Interviewer: The target is a surface-adhesin protein E-like domain-containing protein from Neisseriales: MTRWSALAAALLAAPPALAADWLVYEAGEALELAIDRDAVWRENGLVHFVNQERFAERRYDKRYNVRYAIRRSEGWADCGRYRYQLVSSSYHSASGRTLYATLFPLQSYNRSWQPVYEGSVADAMLTRVCELGRSAPNKKSPTP

The starting design is a 64-residue minibinder: EIDYSEEDYEFLDQFGLNINPKEFKEFLISKGLDPNMTSHDVIKLPQEEMAKLLIEFRKFLESR

Structure prediction before any mutation:
Amino acid sequence: MTRWSALAAALLAAPPALAADWLVYEAGEALELAIDRDAVWRENGLVHFVNQERFAERRYDKRYNVRYAIRRSEGWADCGRYRYQLVSSSYHSASGRTLYATLFPLQSYNRSWQPVYEGSVADAMLTRVCELGRSAPNKKSPTP
Amino acid sequence: EIDYSEEDYEFLDQFGLNINPKEFKEFLISKGLDPNMTSHDVIKLPQEEMAKLLIEFRKFLESR
């Protein structure tokens, strides 16, 4: 009657999210910052990127009623003028499950390029984005 | 606990990563805080402390 001595160690097979290749450019106990190498591409003289913030202590955004451990921000870098704009964000559990996603930019975001201050976190971010962009594909991403 | 306005959220979304270090140092001195704190330190703060600090910084910039 009882021959189930195994095992089941079927790891929970969440549907395979395509594994992102995160390049960590800042790490600490409270926060880790990374760029998704697989989401870097060039298009129309700009570099697409996805930045990830991983928080040790969950954060709360009242606008969306979401408590999250990870925020991912999609953006475009103008590496020639060293500025960027963010176009969307998504909020995730610690395991990476999507809890909420926004659609950006609104029209105002198309006019709101962010100049970068030397020594800021954005400076560290864009340094990595623009470095990765020099060898990145010149096309739309087929699938993130 | 802080009830942020839409303007506060827009500020926090756009400027938390990208703080002008000269202006921030002036603000920190004016508040008697560590003038060597950088944006890298700010984003590692607990969320409520980070947001409060950045919103106070925006008000400092507007009042100059």

How does it sit?

Designer: All structures and binding outcomes here are computed predictions, not measurements. Binder Leu17, His40 and Ile43 gather around target Val121, while binder Asn18, Asn20 and Pro21 lie against target Tyr117. Salt bridges join binder Asp13 to target Arg63 and Arg71, and binder Lys44 to target Glu26. This is our first template, the running best against which each candidate is judged.

Interviewer: What does S5D+Q47L do?

Designer: It gives a poorer predicted binder. Binder position 5 makes no steady contact either way. Leu47 still touches target Arg59 but cannot make glutamine's hydrogen bond to the target Tyr60 backbone, a plausible cost.

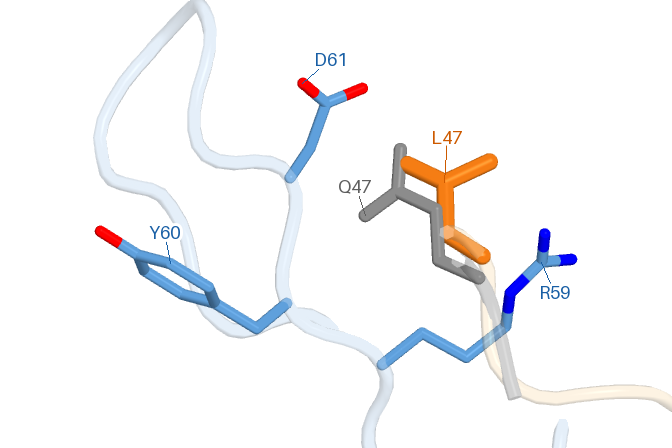
Q47L near target Arg59, Tyr60 and Asp61, with the old side chain gray, the new orange and target residues blue. In every panel, a dashed line is a polar contact in that particular model; the text counts only contacts that most of the models share.

Interviewer: And G16P+I19L?

Designer: This candidate is predicted to bind more tightly and becomes the template. Where glycine had no lasting contact, the binder's loop residue Pro16 nestles against target Tyr84, Val121, Ala122 and Met125, with a backbone hydrogen bond to Tyr84. Binder Leu19 stays peripheral. Covering that hydrophobic patch probably helps, though neither edit is isolated.

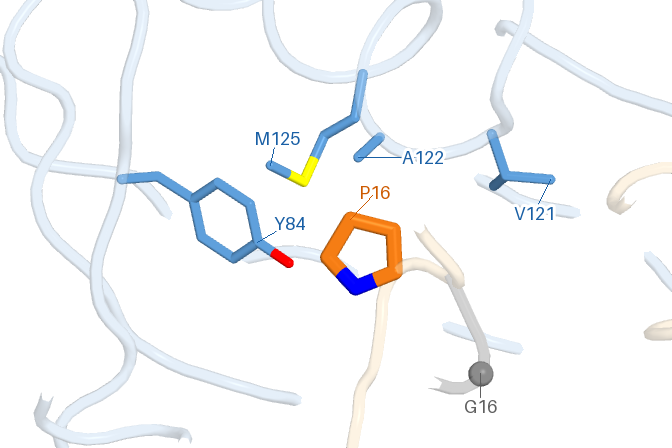
G16P beside target Tyr84, Val121, Ala122 and Met125.

Interviewer: How about Y9E+N18Y?

Designer: Predicted binding is far weaker, and no reliable pose emerges. In the template, Tyr9 rests against target Arg63, and Asn18 hydrogen-bonds to target Ser120 and the backbone of Pro115 and Tyr117. Either replacement could be responsible.

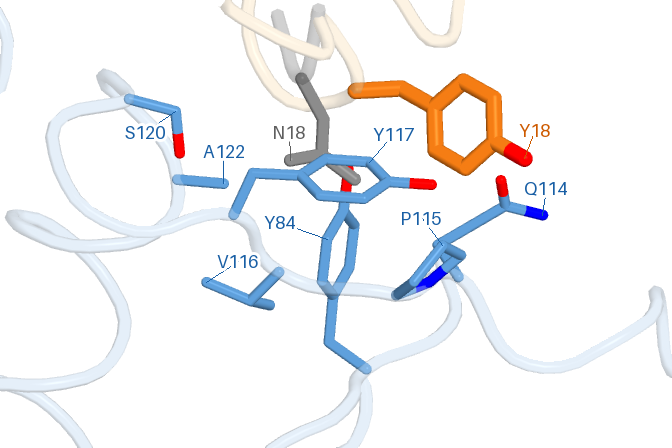
N18Y with target Pro115, Tyr117 and Ser120.

Interviewer: What about Y9F+K44M?

Designer: Expected affinity is about unchanged, so the template stays. Binder Phe9 still meets target Arg63, suggesting the hydroxyl is dispensable. In the binder's third helix, Met44 trades the salt bridge with target Glu26 for packing against Gly28, Ala30 and Leu31.

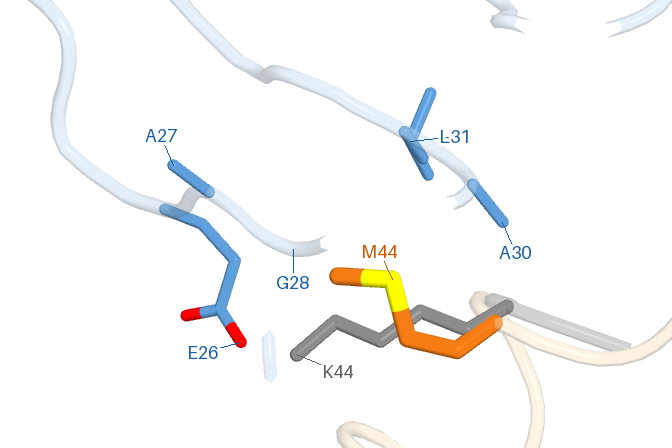
K44M with target Glu26, Gly28, Ala30 and Leu31.

Interviewer: And L45V+P46L?

Designer: That is a far poorer predicted binder. The backbone hydrogen bond from binder position 45 to target Arg59 disappears, and both new residues merely graze target Ala30. The pair may reshape this loop between helices.

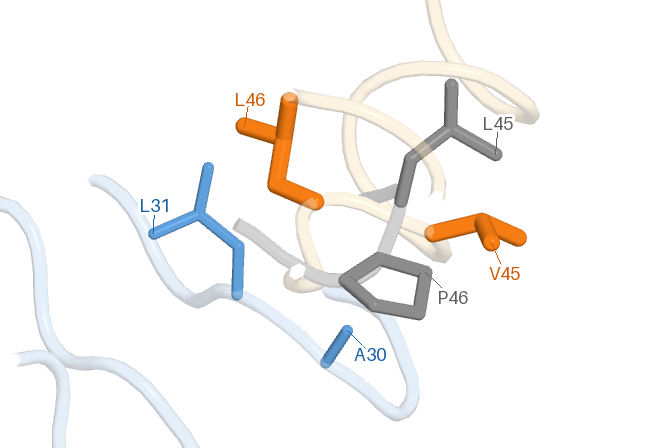
L45V+P46L near target Ala30 and Leu31.

Interviewer: What happens with Y9D+H40L?

Designer: It is expected to reduce affinity sharply. Binder Asp9 hardly reaches target Arg63. Binder Leu40 still touches target Glu26 and Val121 but lacks histidine's hydrogen bonds to Glu26 and the Gly119 and Ser120 backbone. Both positions lose an aromatic ring, and either loss may matter.

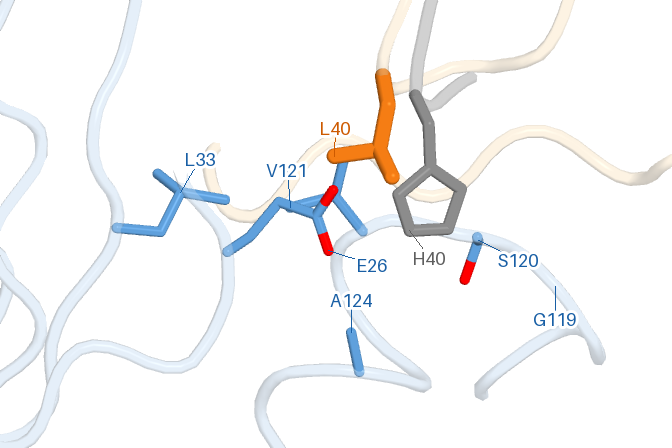
H40L among target Glu26, Gly119, Ser120 and Val121.

Interviewer: And N18Y+K44Y?

Designer: Predicted binding stays about level. Binder Tyr18 finds new hydrogen-bond partners in target Tyr109 and Gln114, while Tyr44 replaces the salt bridge to target Glu26 with a hydrogen bond. Since N18Y is tolerated here, suspicion for the earlier loss shifts toward Y9E.

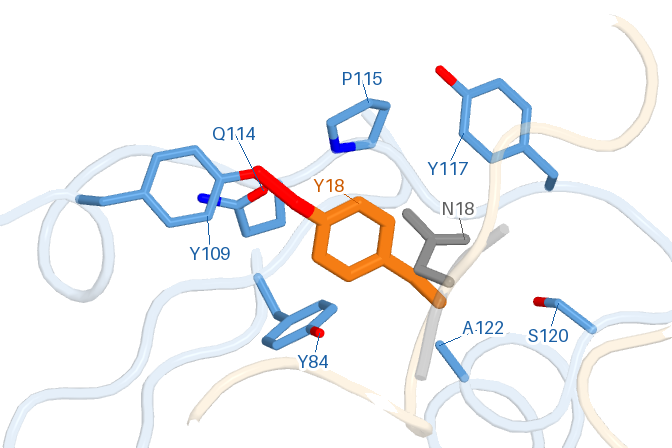
N18Y with target Tyr109, Gln114 and Tyr117.

Interviewer: How does F15E+H40E fare?

Designer: It is predicted to bind much more weakly, with no dependable placement. The template's Phe15 lies against target Glu53 and Arg71, and its His40 against target Glu26. Each new glutamate would face an acid, so repulsion is a reasonable guess.

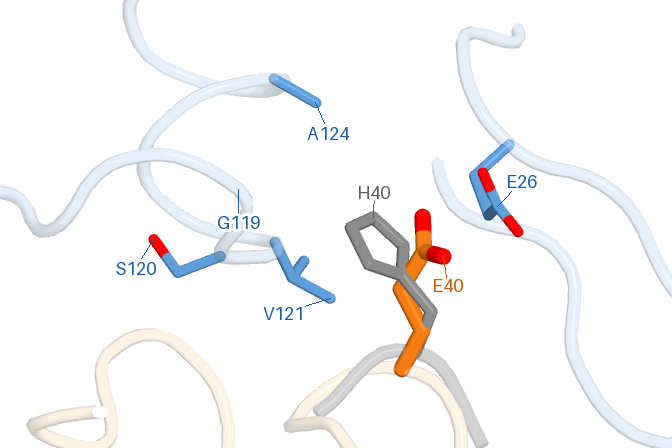
H40E with target Glu26, Ser120 and Val121.

Interviewer: And P16V+H40V?

Designer: Expected affinity falls steeply. The pose shifts, binder Val16 loses proline's hold on the hydrophobic patch, and binder Val40 only brushes target Glu26, Leu31 and Val121. Short, branched valine seems a poor fit at one or both sites.

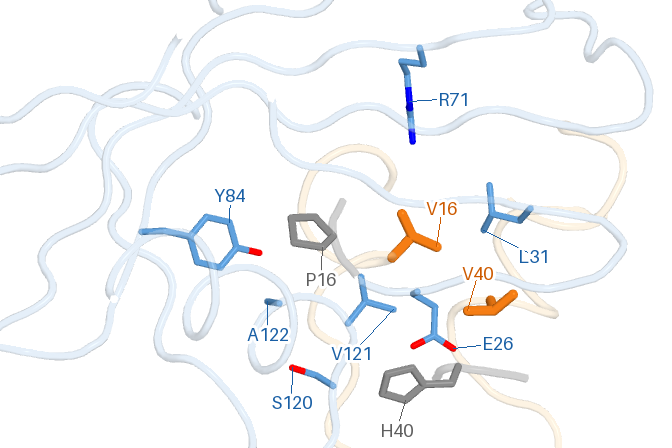
P16V+H40V with target Glu26, Tyr84 and Val121.

Interviewer: What about H40Y+Q47E?

Designer: This is a better predicted binder, and both edits carry forward. Binder Glu47 keeps the hydrogen bond to the target Tyr60 backbone and adds a salt bridge to Arg59. Binder Tyr40 leans on target Glu26 and Val121 without histidine's hydrogen bonds, so those appear dispensable. The pose also shifts, bringing binder Leu17 against target Tyr84 and giving binder Asp13 and Phe15 backbone hydrogen bonds to target Arg71. The credit belongs to the pair.

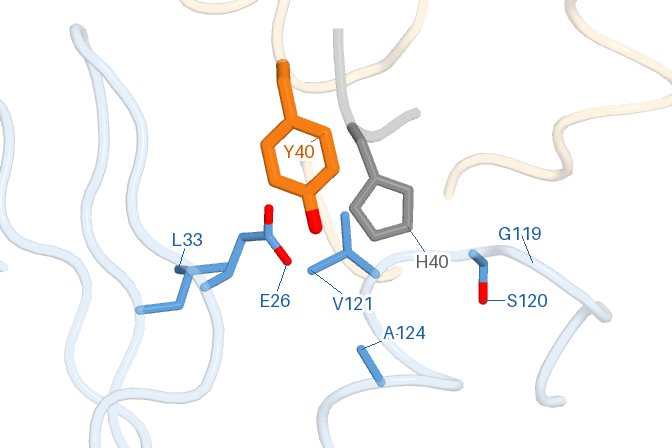
H40Y with target Glu26, Leu33 and Val121.

Interviewer: And I2E+I29K?

Designer: There is little predicted change. Binder position 2 holds target Lys62 through a backbone hydrogen bond, which survives the swap. Position 29, in the binder's second helix, has no steady contact.

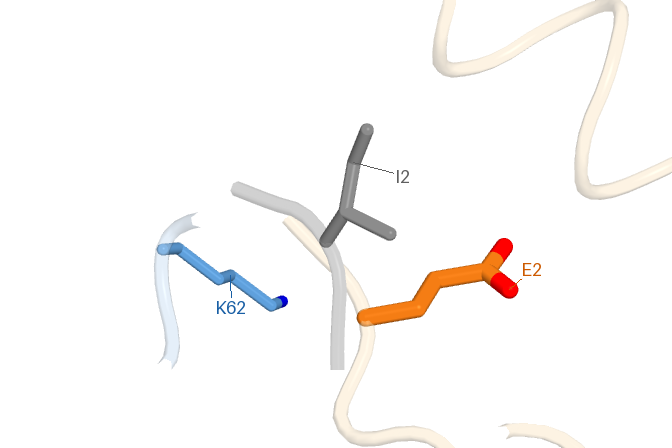
I2E beside target Lys62.

Interviewer: What does S39A+L45M do?

Designer: Modelled affinity is much the same. Binder position 39 skims target Val121 as either serine or alanine, and in this pose neither leucine nor methionine at binder position 45 engages the target.

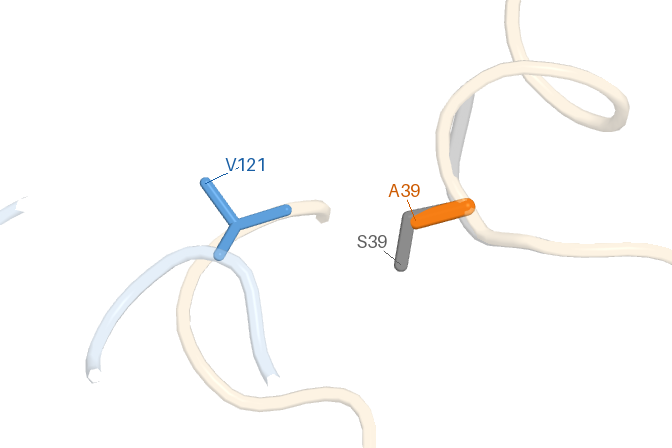
S39A beside target Val121.

Interviewer: And I29K+L45M?

Designer: The prediction hardly moves, and the template stands. Neither position holds a target contact before or after, which may explain their tolerance.

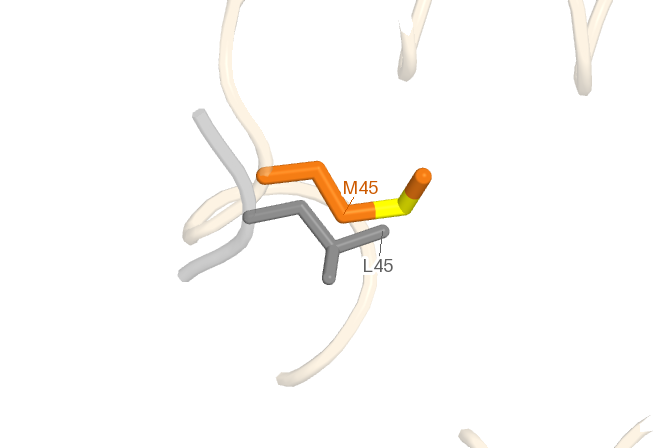
L45M, with no target residue close enough to draw.

Interviewer: How about Y40F+I43L?

Designer: This pair is expected to reduce affinity. Binder Phe40 keeps its packing and adds target Leu33. Binder Leu43 exchanges target Phe55 for Val121 and gains a backbone hydrogen bond to target Arg59. Binder Leu17 does lose target Tyr84, but the contacts don't clearly explain the decline.

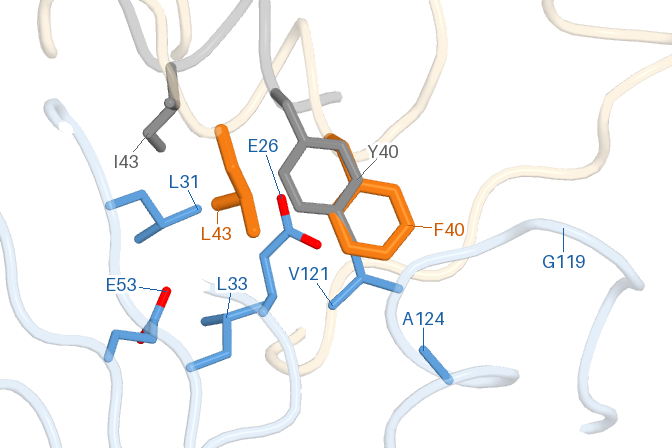
Y40F+I43L with target Glu26, Leu31, Leu33 and Val121.

Interviewer: And S39A+F60W?

Designer: It is expected to enhance affinity and becomes the template. Binder Ala39 still only skims target Val121, and Trp60, in the binder's fourth helix, has no steady target contact. S39A made little difference alongside L45M, which points toward F60W, though the contacts offer no explanation.

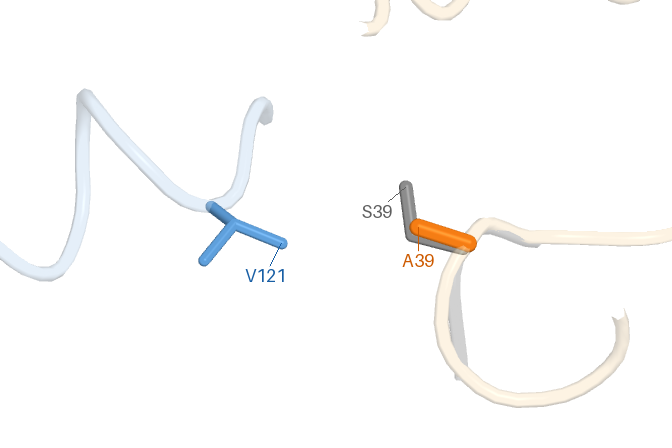
S39A next to target Val121.

Interviewer: What about L17M+P21T?

Designer: The result is a much poorer predicted binder. Binder Met17 keeps target Val121, Ala122 and Met125 but gives up Tyr84 and Leu86 for Leu33. Binder Thr21 loses proline's contact with target Gly119, and binder Tyr40 and Ile43 part from target Val121 and Leu31, respectively. More flexible residues may unsettle the hydrophobic fit, despite some new contacts.

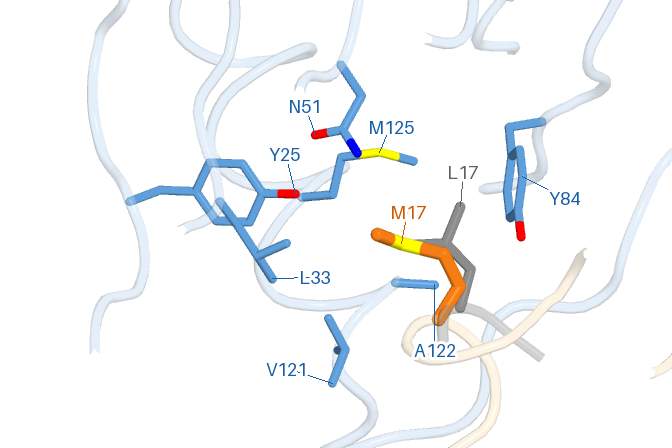
L17M among target Leu33, Tyr84, Val121 and Met125.

Interviewer: And L12M+Q14V?

Designer: Predicted affinity drops a long way. In the binder's first helix, position 12 remains marginal to target Arg71, while Val14 swaps a faint touch on target Gln114 for packing against Tyr109. These contacts don't account for the loss; valine's low helix propensity might contribute.

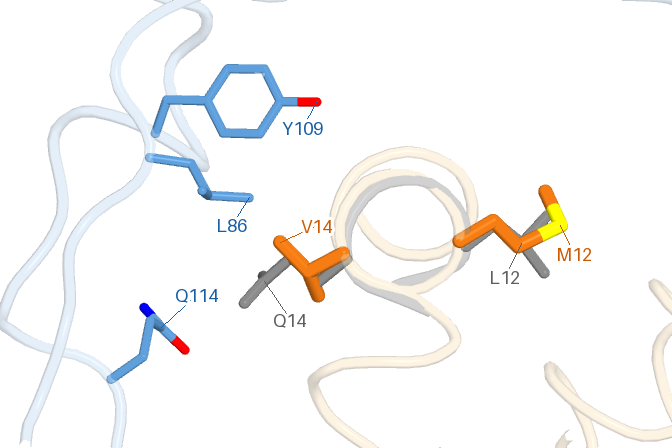
L12M+Q14V with target Leu86, Tyr109 and Gln114.

Interviewer: How does N18P+N20E fare?

Designer: It is predicted to bind far more weakly and cannot be placed reliably. The template's Asn18 lightly touches target Tyr84 and Tyr117, and its Asn20 rests on that same Tyr117. Proline may distort the loop, or a charge may suit that aromatic surface poorly.

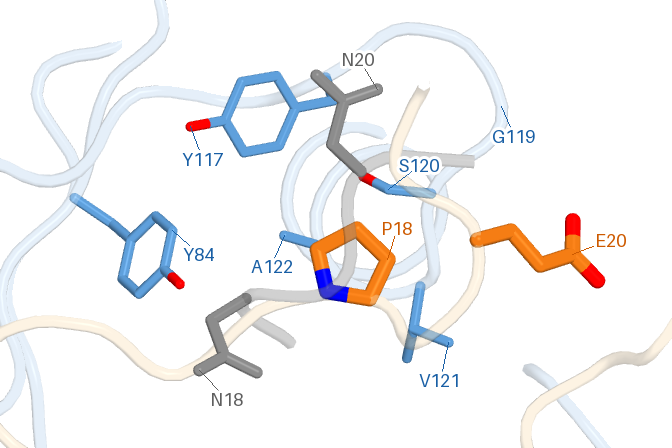
N18P+N20E laid onto the template's pose, near target Tyr84, Tyr117 and Ser120.

Interviewer: Which design is best overall?

Designer: The one carrying G16P+I19L+S39A+H40Y+Q47E+F60W, a far better predicted binder than the start, with a confidently modelled interface: EIDYSEEDYEFLDQFPLNLNPKEFKEFLISKGLDPNMTAYDVIKLPEEEMAKLLIEFRKWLESR

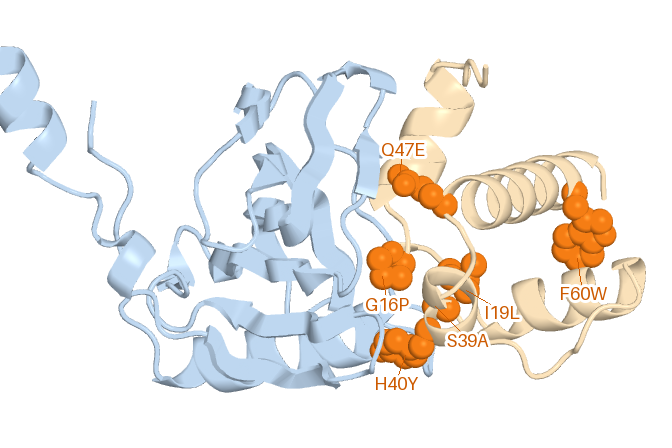
The final complex, with the target pale blue, the binder pale orange and side chains that differ from the start as orange spheres.

Interviewer: What does this target want from a binder?

Designer: The predictions favor hydrophobic cover around target Val121. Binder Pro16 sits against it, binder Leu17 extends to target Tyr84, Leu86, Ala122 and Met125, and binder Ile43 covers target Leu31. Binder position 40 seems to prefer a ring with a polar group, tyrosine or histidine, between target Glu26 and Val121.

Around that center, they favor acids facing arginines: binder Asp13 at target Arg63, and binder Glu47 at target Arg59. They also favor an aromatic residue at binder position 9 and, for unclear reasons, probably tryptophan at 60. Binder positions 2, 29 and 44 look permissive.

They disfavor acids at binder positions 9, 15 and 40, aliphatic residues at 40, and disturbing the loop around Leu17 or the one at Pro46, as well as the pair L12M+Q14V. Because the edits come in pairs, each single-position preference remains an inference.